# Designing an antibody Fv against a PemK/MazF family toxin

A surface rich in lysine poses a mixed chemical problem. Each lysine ends in a positive charge that needs water or a polar partner, but carries it on a hydrocarbon stem suited to nonpolar packing. The site considered here, on a PemK/MazF family toxin from a bacterial type II toxin-antitoxin system, set such lysines among hydrophobic side chains and exposed backbone. All structures and binding effects described below were computational predictions, not measurements.

Target sequence: MNYDEWNEVKKAINNKDFVSNAKIGKVYWVNVGLNIGCEIYGKGDNFKRPVLVLNTFYISNNKAFLGVPLSSKTSKANKHKMIIIDKNKTEQALLLNQIRIFDNKRIISLSSIKITNDDFCKIVEKINKEVIPRTSVGTH

Starting Fv: VH: QVQLVQSGAEVKKPGASVKVSCKASGYTFTGSFINWVRQAPGQGLEWMGEIIPKDGITYYDEKFQGRVTMTRDTSISTAYMELSRLRSDDTAVYYCARSNPSISYSFDYWGQGTTVTVSS VL: DIQMTQSPSFLSASVGDRVTITCRASQSVVLDLAWYQQKPEKAPKRLIYKASTLDSGVPSRFSGSGSGTEFTLTISSLQPEDFATYYCQQTEYLYDTFGQGTKLEIK

Predicted structure:
Amino acid sequence: MNYDEWNEVKKAINNKDFVSNAKIGKVYWVNVGLNIGCEIYGKGDNFKRPVLVLNTFYISNNKAFLGVPLSSKTSKANKHKMIIIDKNKTEQALLLNQIRIFDNKRIISLSSIKITNDDFCKIVEKINKEVIPRTSVGTH
Amino acid sequence: QVQLVQSGAEVKKPGASVKVSCKASGYTFTGSFINWVRQAPGQGLEWMGEIIPKDGITYYDEKFQGRVTMTRDTSISTAYMELSRLRSDDTAVYYCARSNPSISYSFDYWGQGTTVTVSS
Amino acid sequence: DIQMTQSPSFLSASVGDRVTITCRASQSVVLDLAWYQQKPEKAPKRLIYKASTLDSGVPSRFSGSGSGTEFTLTISSLQPEDFATYYCQQTEYLYDTFGQGTKLEIK
């Protein structure tokens, strides 16, 4: 576990002056970092993972985005893990229950992974059905 | 003094291909994106796709997927758009345009346009 | 794909008039909305980006506003050089989309 190394990378990321914009539907390499337990983590020296952008925000004058992390480990799908074939004919696993907000400072670069319009719509539908399924609180 | 200078007008027959160039100057070519937009006579603007000069990654509108190829040569700060299997309805002015993703994905500088005429 | 619909398609106005052009998106665009001016035989010129930020060198009589699905370009006092076609563009989603254009003519 390289948590101390991640902490030094995290400090450098937080001090960036330049911040890329995120575009809905694009996949970026993102400094995901190291986290706790089952929470999503990044790989390699930059603690990175590809992330699909679902939505963009300004939060306290900072640019942010809602993202779905990807994994190249494409074991069988379940209600929280969706397998798709990207435009490069490569299997990609979308970790739907690992969606989270990221500050744009975490963006490293654009990924070569391309998600089709049709698959983007299916991803959003599956999130709404299986990850955030409730439309109210409190029925009988 | 950002400038995008495009190649000259082209006349082509149906079934041929055309390759339009866009030479950039006045900025770091690999620090921005190049977009291609066309405009048929009397019509509005139509986005065709983009290329990221740093790594050559492209995104094409689905209408042009399979017929368009966007490339670049970073040593001469030049982007290219090639459209194949030309039809008469490909007659248009073709523009290159720059976007700076750190500011906005919209287009701050445009080339002068290249007229492509497809006729039998 | 996101459709961008401008209204009106044609507008006739006099020098000095206040002019408003509307752009409506088929689904929400948070901030990445731009406005362009195009004169005959010329490339478009960006006037406004991020819905309301005036581009460098653009006269202050131009302004943009809106969010979500409805955006406006306003020219507070129309000048002779403002007669042109105006386009909105969204760049928030993977595939960029232009409005169909609004031609502004002298009355």

Antibody residues are marked HC (heavy chain) or LC (light chain), and unmarked residues belong to the target. Numbering is sequential along each chain and follows no antibody scheme.

In the starting model, LC CDR3 formed backbone hydrogen bonds with target I24, HC CDR3 lay against N21 and K23, and HC CDR2 covered K26, L110 and K114. Each variant was built from, and compared with, the best design so far, called the incumbent.

1. Given LC L94V, the model expected greatly improved binding. In CDR3, leucine had packed against target K26 and shared a backbone hydrogen bond with I24. Valine kept these contacts and added packing on G25, although HC S102 lost its contacts with F18 and K63. A compact, beta-branched side chain probably fitted this strand more closely. The variant became the incumbent.

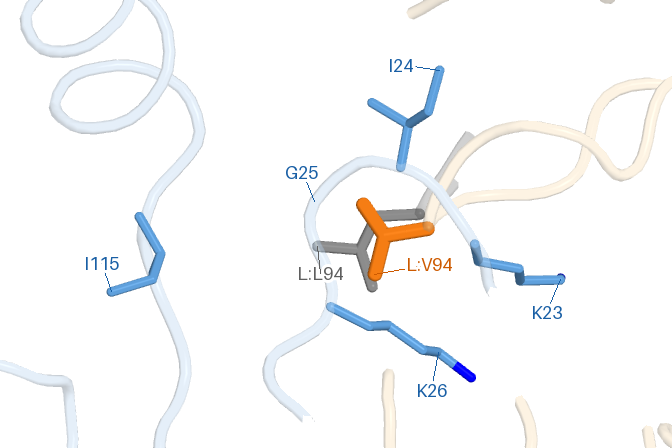
LC L94V beside target K23, I24, G25 and K26, with the old side chain gray, the new one orange and target residues blue. Throughout, dashed lines are the polar contacts of just the one model drawn; some don't hold up in repeat predictions, and the text doesn't count them.

2. HC Y105R + LC V30A, applied to the incumbent, yielded a much looser predicted binder. The CDR3 tyrosine had packed against target N21 and K23 and hydrogen-bonded to Y28 and the N21 backbone, whereas the CDR1 valine had only grazed T56 and Y58. The variant could not be placed reliably on the target. Repulsion between arginine and K23 was plausible, but the substitutions were not tested separately. Neither was kept.

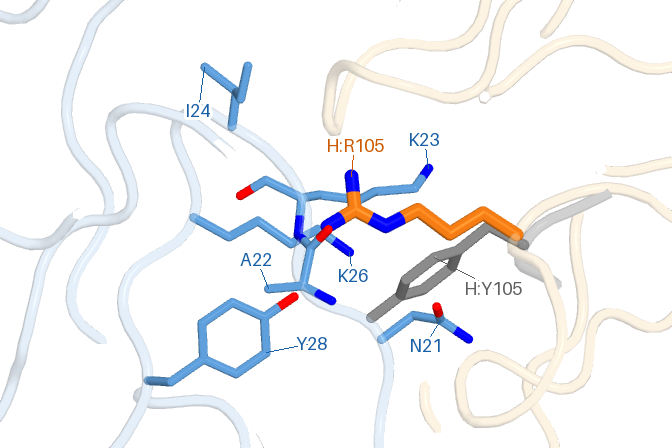
HC Y105R, laid onto the incumbent's pose, near target N21, K23 and Y28.

3. LC V94W was predicted to be affinity-reducing. Tryptophan preserved the backbone bond to target I24 and the packing on G25 and K26, while LC L31 gained contact with T56 and LC Y93 a backbone hydrogen bond to K23. The contacts therefore did not explain the decline, though fitting in the bulky ring may have carried a cost. Valine stayed.

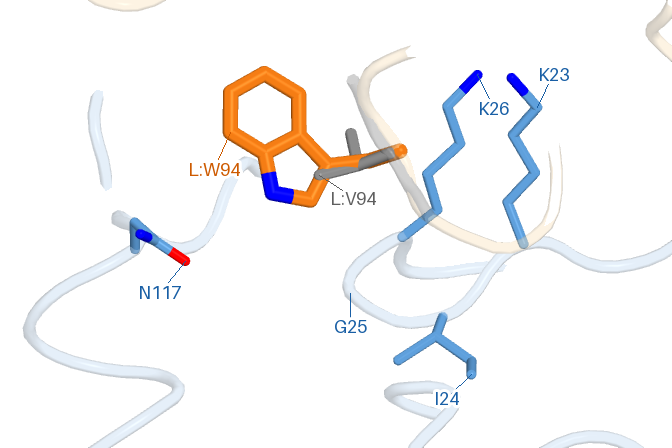
LC V94W beside target I24, G25, K26 and N117.

4. With LC V30G + LC D32E present, the antibody's hold was predicted to tighten. Both original CDR1 residues had brushed target T56 and Y58. Afterward, glycine made no persistent contact and glutamate just reached Y58, while LC K50 gained a hydrogen bond to N21. A more flexible loop or a longer acidic side chain may have helped, but neither could be credited alone. Both were carried forward.

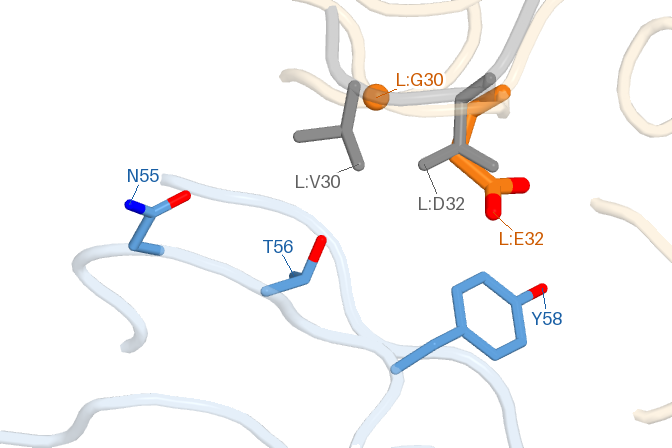
LC V30G + LC D32E near target N55, T56 and Y58.

5. Given HC Y105E + LC V94E, the model expected sharply diminished binding. HC E105 still rested on target N21 and K23 but lacked the tyrosine's hydrogen bonds, and LC K50 lost its bond to N21. LC E94 kept the I24 and K26 contacts and formed a salt bridge with K87, but gave up G25. Partly burying the carboxylates may have cost more than the bridge repaid. The pair was discarded.

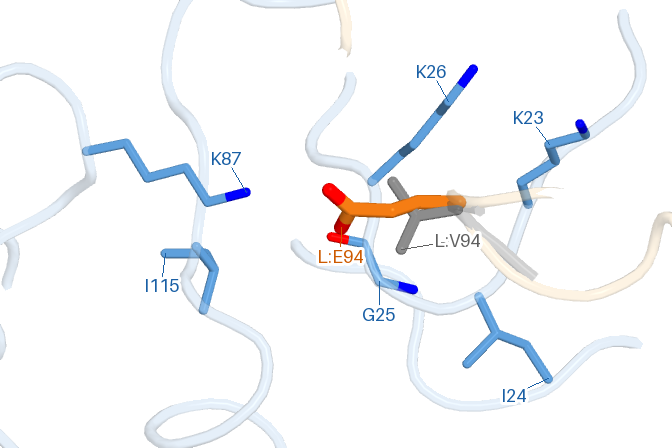
LC V94E among target I24, G25, K26 and K87.

6. LC V94Y yielded a looser binder in the prediction. Tyrosine made the same contacts with target I24, G25 and K26 as valine, so these offered no explanation. Taken with leucine and tryptophan, the result suggested that extra bulk was a liability here. Valine was retained.

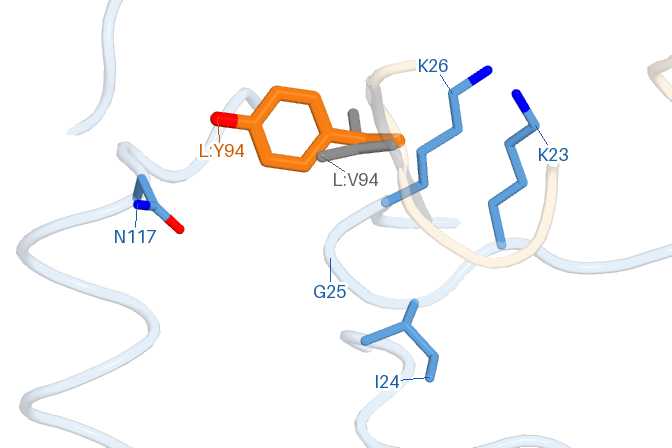
LC V94Y beside target I24, G25, K26 and N117.

7. The prediction classed HC E50Y as strongly affinity-reducing. This CDR2 glutamate had formed a salt bridge with target K26, and with tyrosine no dependable binding geometry emerged. A large neutral ring presumably left the lysine without its countercharge and may also have crowded it. The incumbent stood.

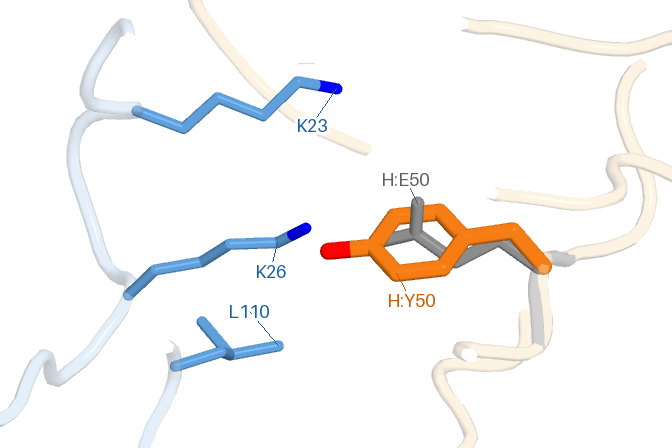
HC E50Y, superimposed on the incumbent's pose, near target K23, K26 and L110.

8. With HC Y105Q in place, the modelled grip held about steady. Glutamine kept the packing against target N21 and K23 but not the hydrogen bonds to N21 and Y28. LC K50 lost both its bond to N21 and its proximity to the like-charged K63. The tyrosine's ring and hydrogen bonds thus seemed dispensable when a neutral side chain preserved the packing. Having no advantage, the variant was not adopted.

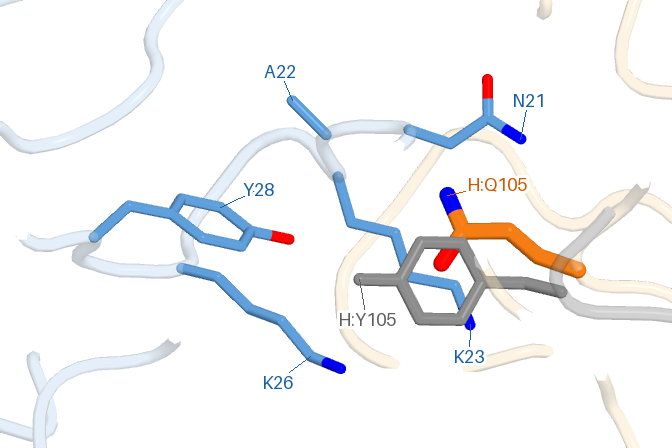
HC Y105Q beside target N21, K23 and Y28.

9. Given HC Y59S + LC E92V, the expected binding was far weaker. HC Y59, in CDR2, had lain against target K26, L110 and K114. LC E92, in CDR3, had packed on I24 and T56, hydrogen-bonding to T56 and, backbone to backbone, to I24. No trustworthy complex was obtained, and either substitution could have been responsible. Both were dropped.

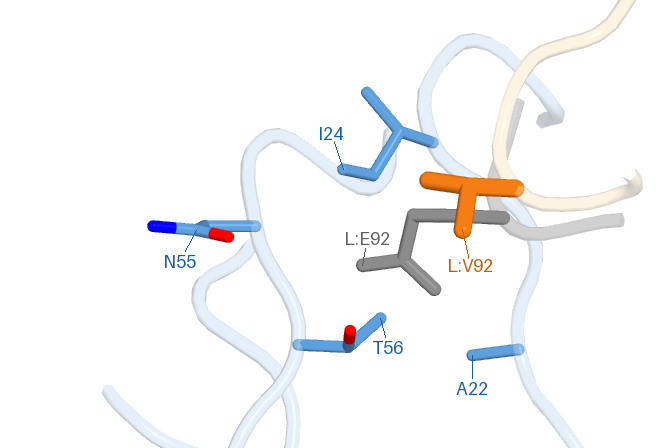
LC E92V near target A22, I24, N55 and T56.

10. HC Y59R, applied alone, yielded a far looser predicted binder. The model could not settle on a bound arrangement. Tyrosine had offered a broad neutral face to target L110, K26 and K114, whereas arginine would bring a positive charge between those lysines. Lost packing, perhaps worsened by repulsion, was the likely cause, and the former could also apply to serine. Tyrosine stayed.

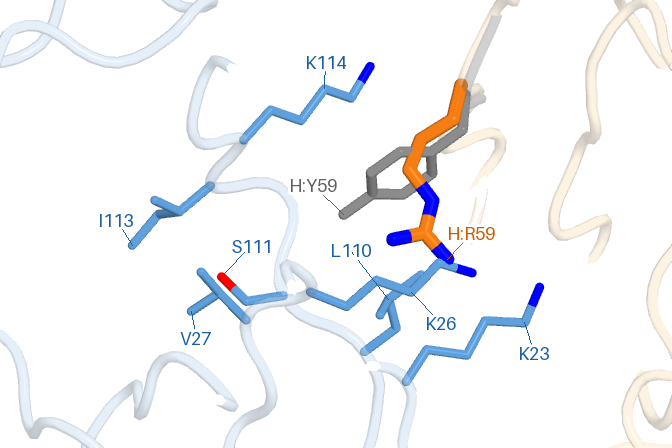
HC Y59R, laid onto the incumbent's pose, near target K26, L110 and K114.

11. LC Y93P was computed to be severely affinity-reducing. In the incumbent, this CDR3 tyrosine packed on target I24 and made a backbone hydrogen bond to K23. The proline variant had no credible docked structure. Proline lacks an amide hydrogen and restricts the backbone, so it may have distorted the segment through which LC E92 and LC V94 bonded to I24. It was rejected.

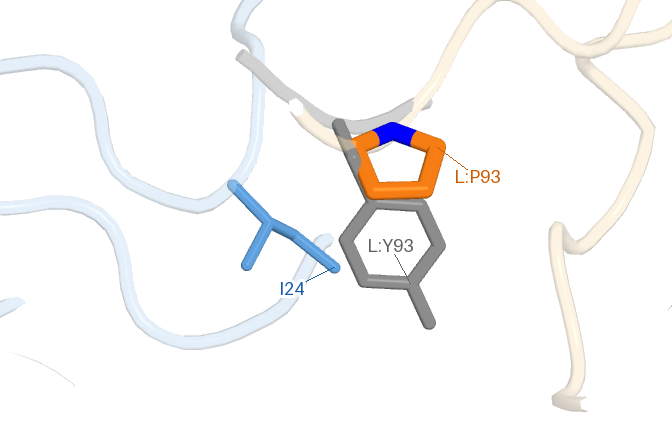
LC Y93P, overlaid on the incumbent's pose, beside target I24.

12. With LC V94K present, the hold was predicted to loosen. Lysine retained valine's contacts and added hydrogen bonds to target N117 and the I115 backbone, while HC E62 also bonded to N117. These gains did not account for the outcome. Confining a long, charged side chain beside K26 may have outweighed them, and valine was kept.

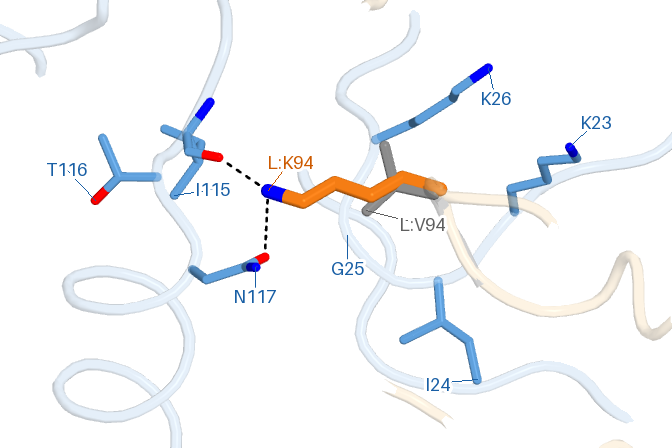
LC V94K among target G25, K26, I115 and N117.

13. Given LC K50I, the model expected essentially unaltered binding. The CDR2 lysine had hydrogen-bonded to target N21 and Y58 while sitting near the positive charge of K63. Isoleucine merely skimmed Y58. The lost bonds and the relieved repulsion may have cancelled, and the incumbent remained.

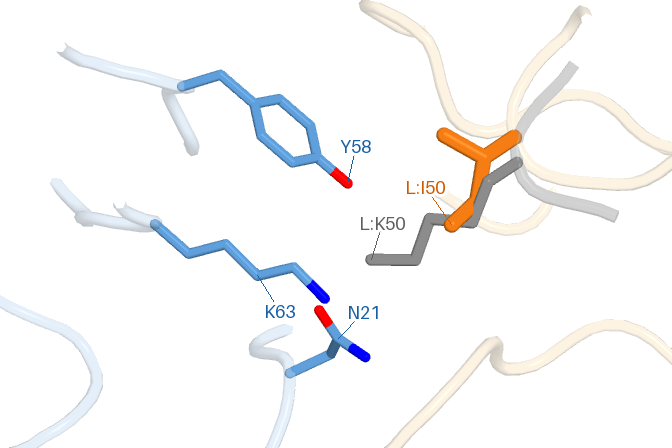
LC K50I near target N21, Y58 and K63.

14. HC E50R yielded a much looser computed binder. It replaced the salt-bridge partner of target K26 with a like charge, and no reliable complex was found. Since neutral tyrosine had also fared very badly, loss of the salt bridge was the simplest shared explanation, although both replacements were bulkier too. Glutamate was retained.

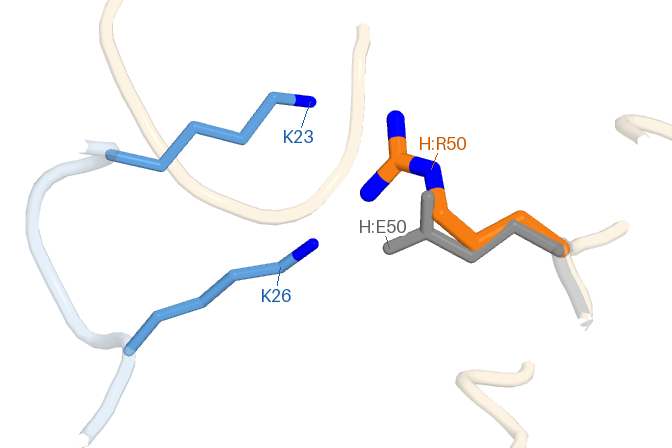
HC E50R, superimposed on the incumbent's pose, near target K23 and K26.

15. The prediction classed HC I52E as affinity-enhancing. The CDR2 isoleucine had packed against target L110. Glutamate made only glancing contact there, and HC F33, in CDR1, took up packing on the leucine. The gain may have come from this repacking or from added negative charge near a basic surface, though HC E52 formed no salt bridge with the target. The variant became the incumbent.

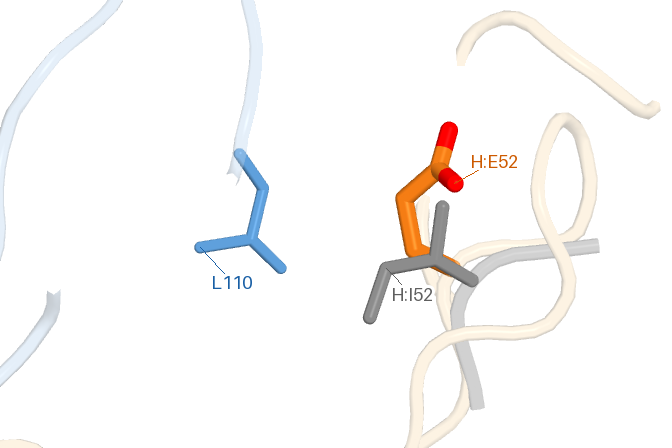
HC I52E beside target L110.

16. With HC T58D in place, the predicted hold stayed about the same. Aspartate kept this CDR2 position's backbone hydrogen bond to target K114 and added a salt bridge with the same lysine. The ion pair perhaps only repaid the cost of displacing water from its charges. The substitution was not carried forward.

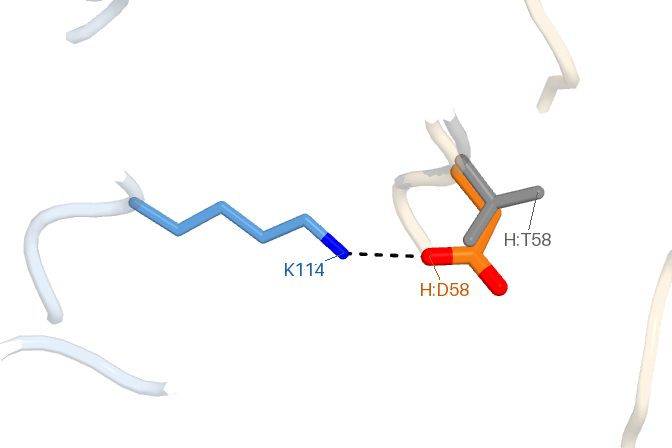
HC T58D beside target K114.

The best design of the series carried HC I52E + LC V30G + LC D32E + LC L94V. It was predicted to bind far better than the starting Fv, and its interface was modelled with confidence.

Final Fv: VH: QVQLVQSGAEVKKPGASVKVSCKASGYTFTGSFINWVRQAPGQGLEWMGEIEPKDGITYYDEKFQGRVTMTRDTSISTAYMELSRLRSDDTAVYYCARSNPSISYSFDYWGQGTTVTVSS VL: DIQMTQSPSFLSASVGDRVTITCRASQSVGLELAWYQQKPEKAPKRLIYKASTLDSGVPSRFSGSGSGTEFTLTISSLQPEDFATYYCQQTEYVYDTFGQGTKLEIK

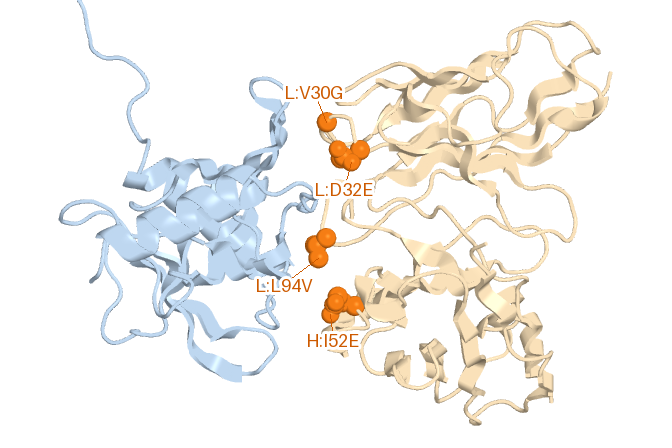
The whole final complex, with the target pale blue, the Fv pale orange and side chains that differ from the start as orange spheres.

Against this target, the predictions favored an LC CDR3 whose backbone paired with I24 through LC E92 and LC V94, with no proline between them. At LC position 94, compact valine against G25 and K26 outperformed leucine, tryptophan, tyrosine and lysine. They also favored an acid at HC position 50 to meet K26, and tyrosine at HC position 59 to span K26, L110 and K114. HC position 105 accepted either tyrosine or glutamine, both neutral and able to pack on N21 and K23.

Around this core, the predictions preferred glutamate at HC position 52, with HC F33 covering L110, and the pairing of LC G30 with LC E32. In the final model, LC E32, LC D96 and HC E62 formed salt bridges with K63, K23 and K87, respectively. The changes to avoid were new positive charges near the target's lysines, bulk at LC position 94, and removal of the acid facing K26. An added salt bridge or hydrogen bond did not by itself ensure better predicted binding.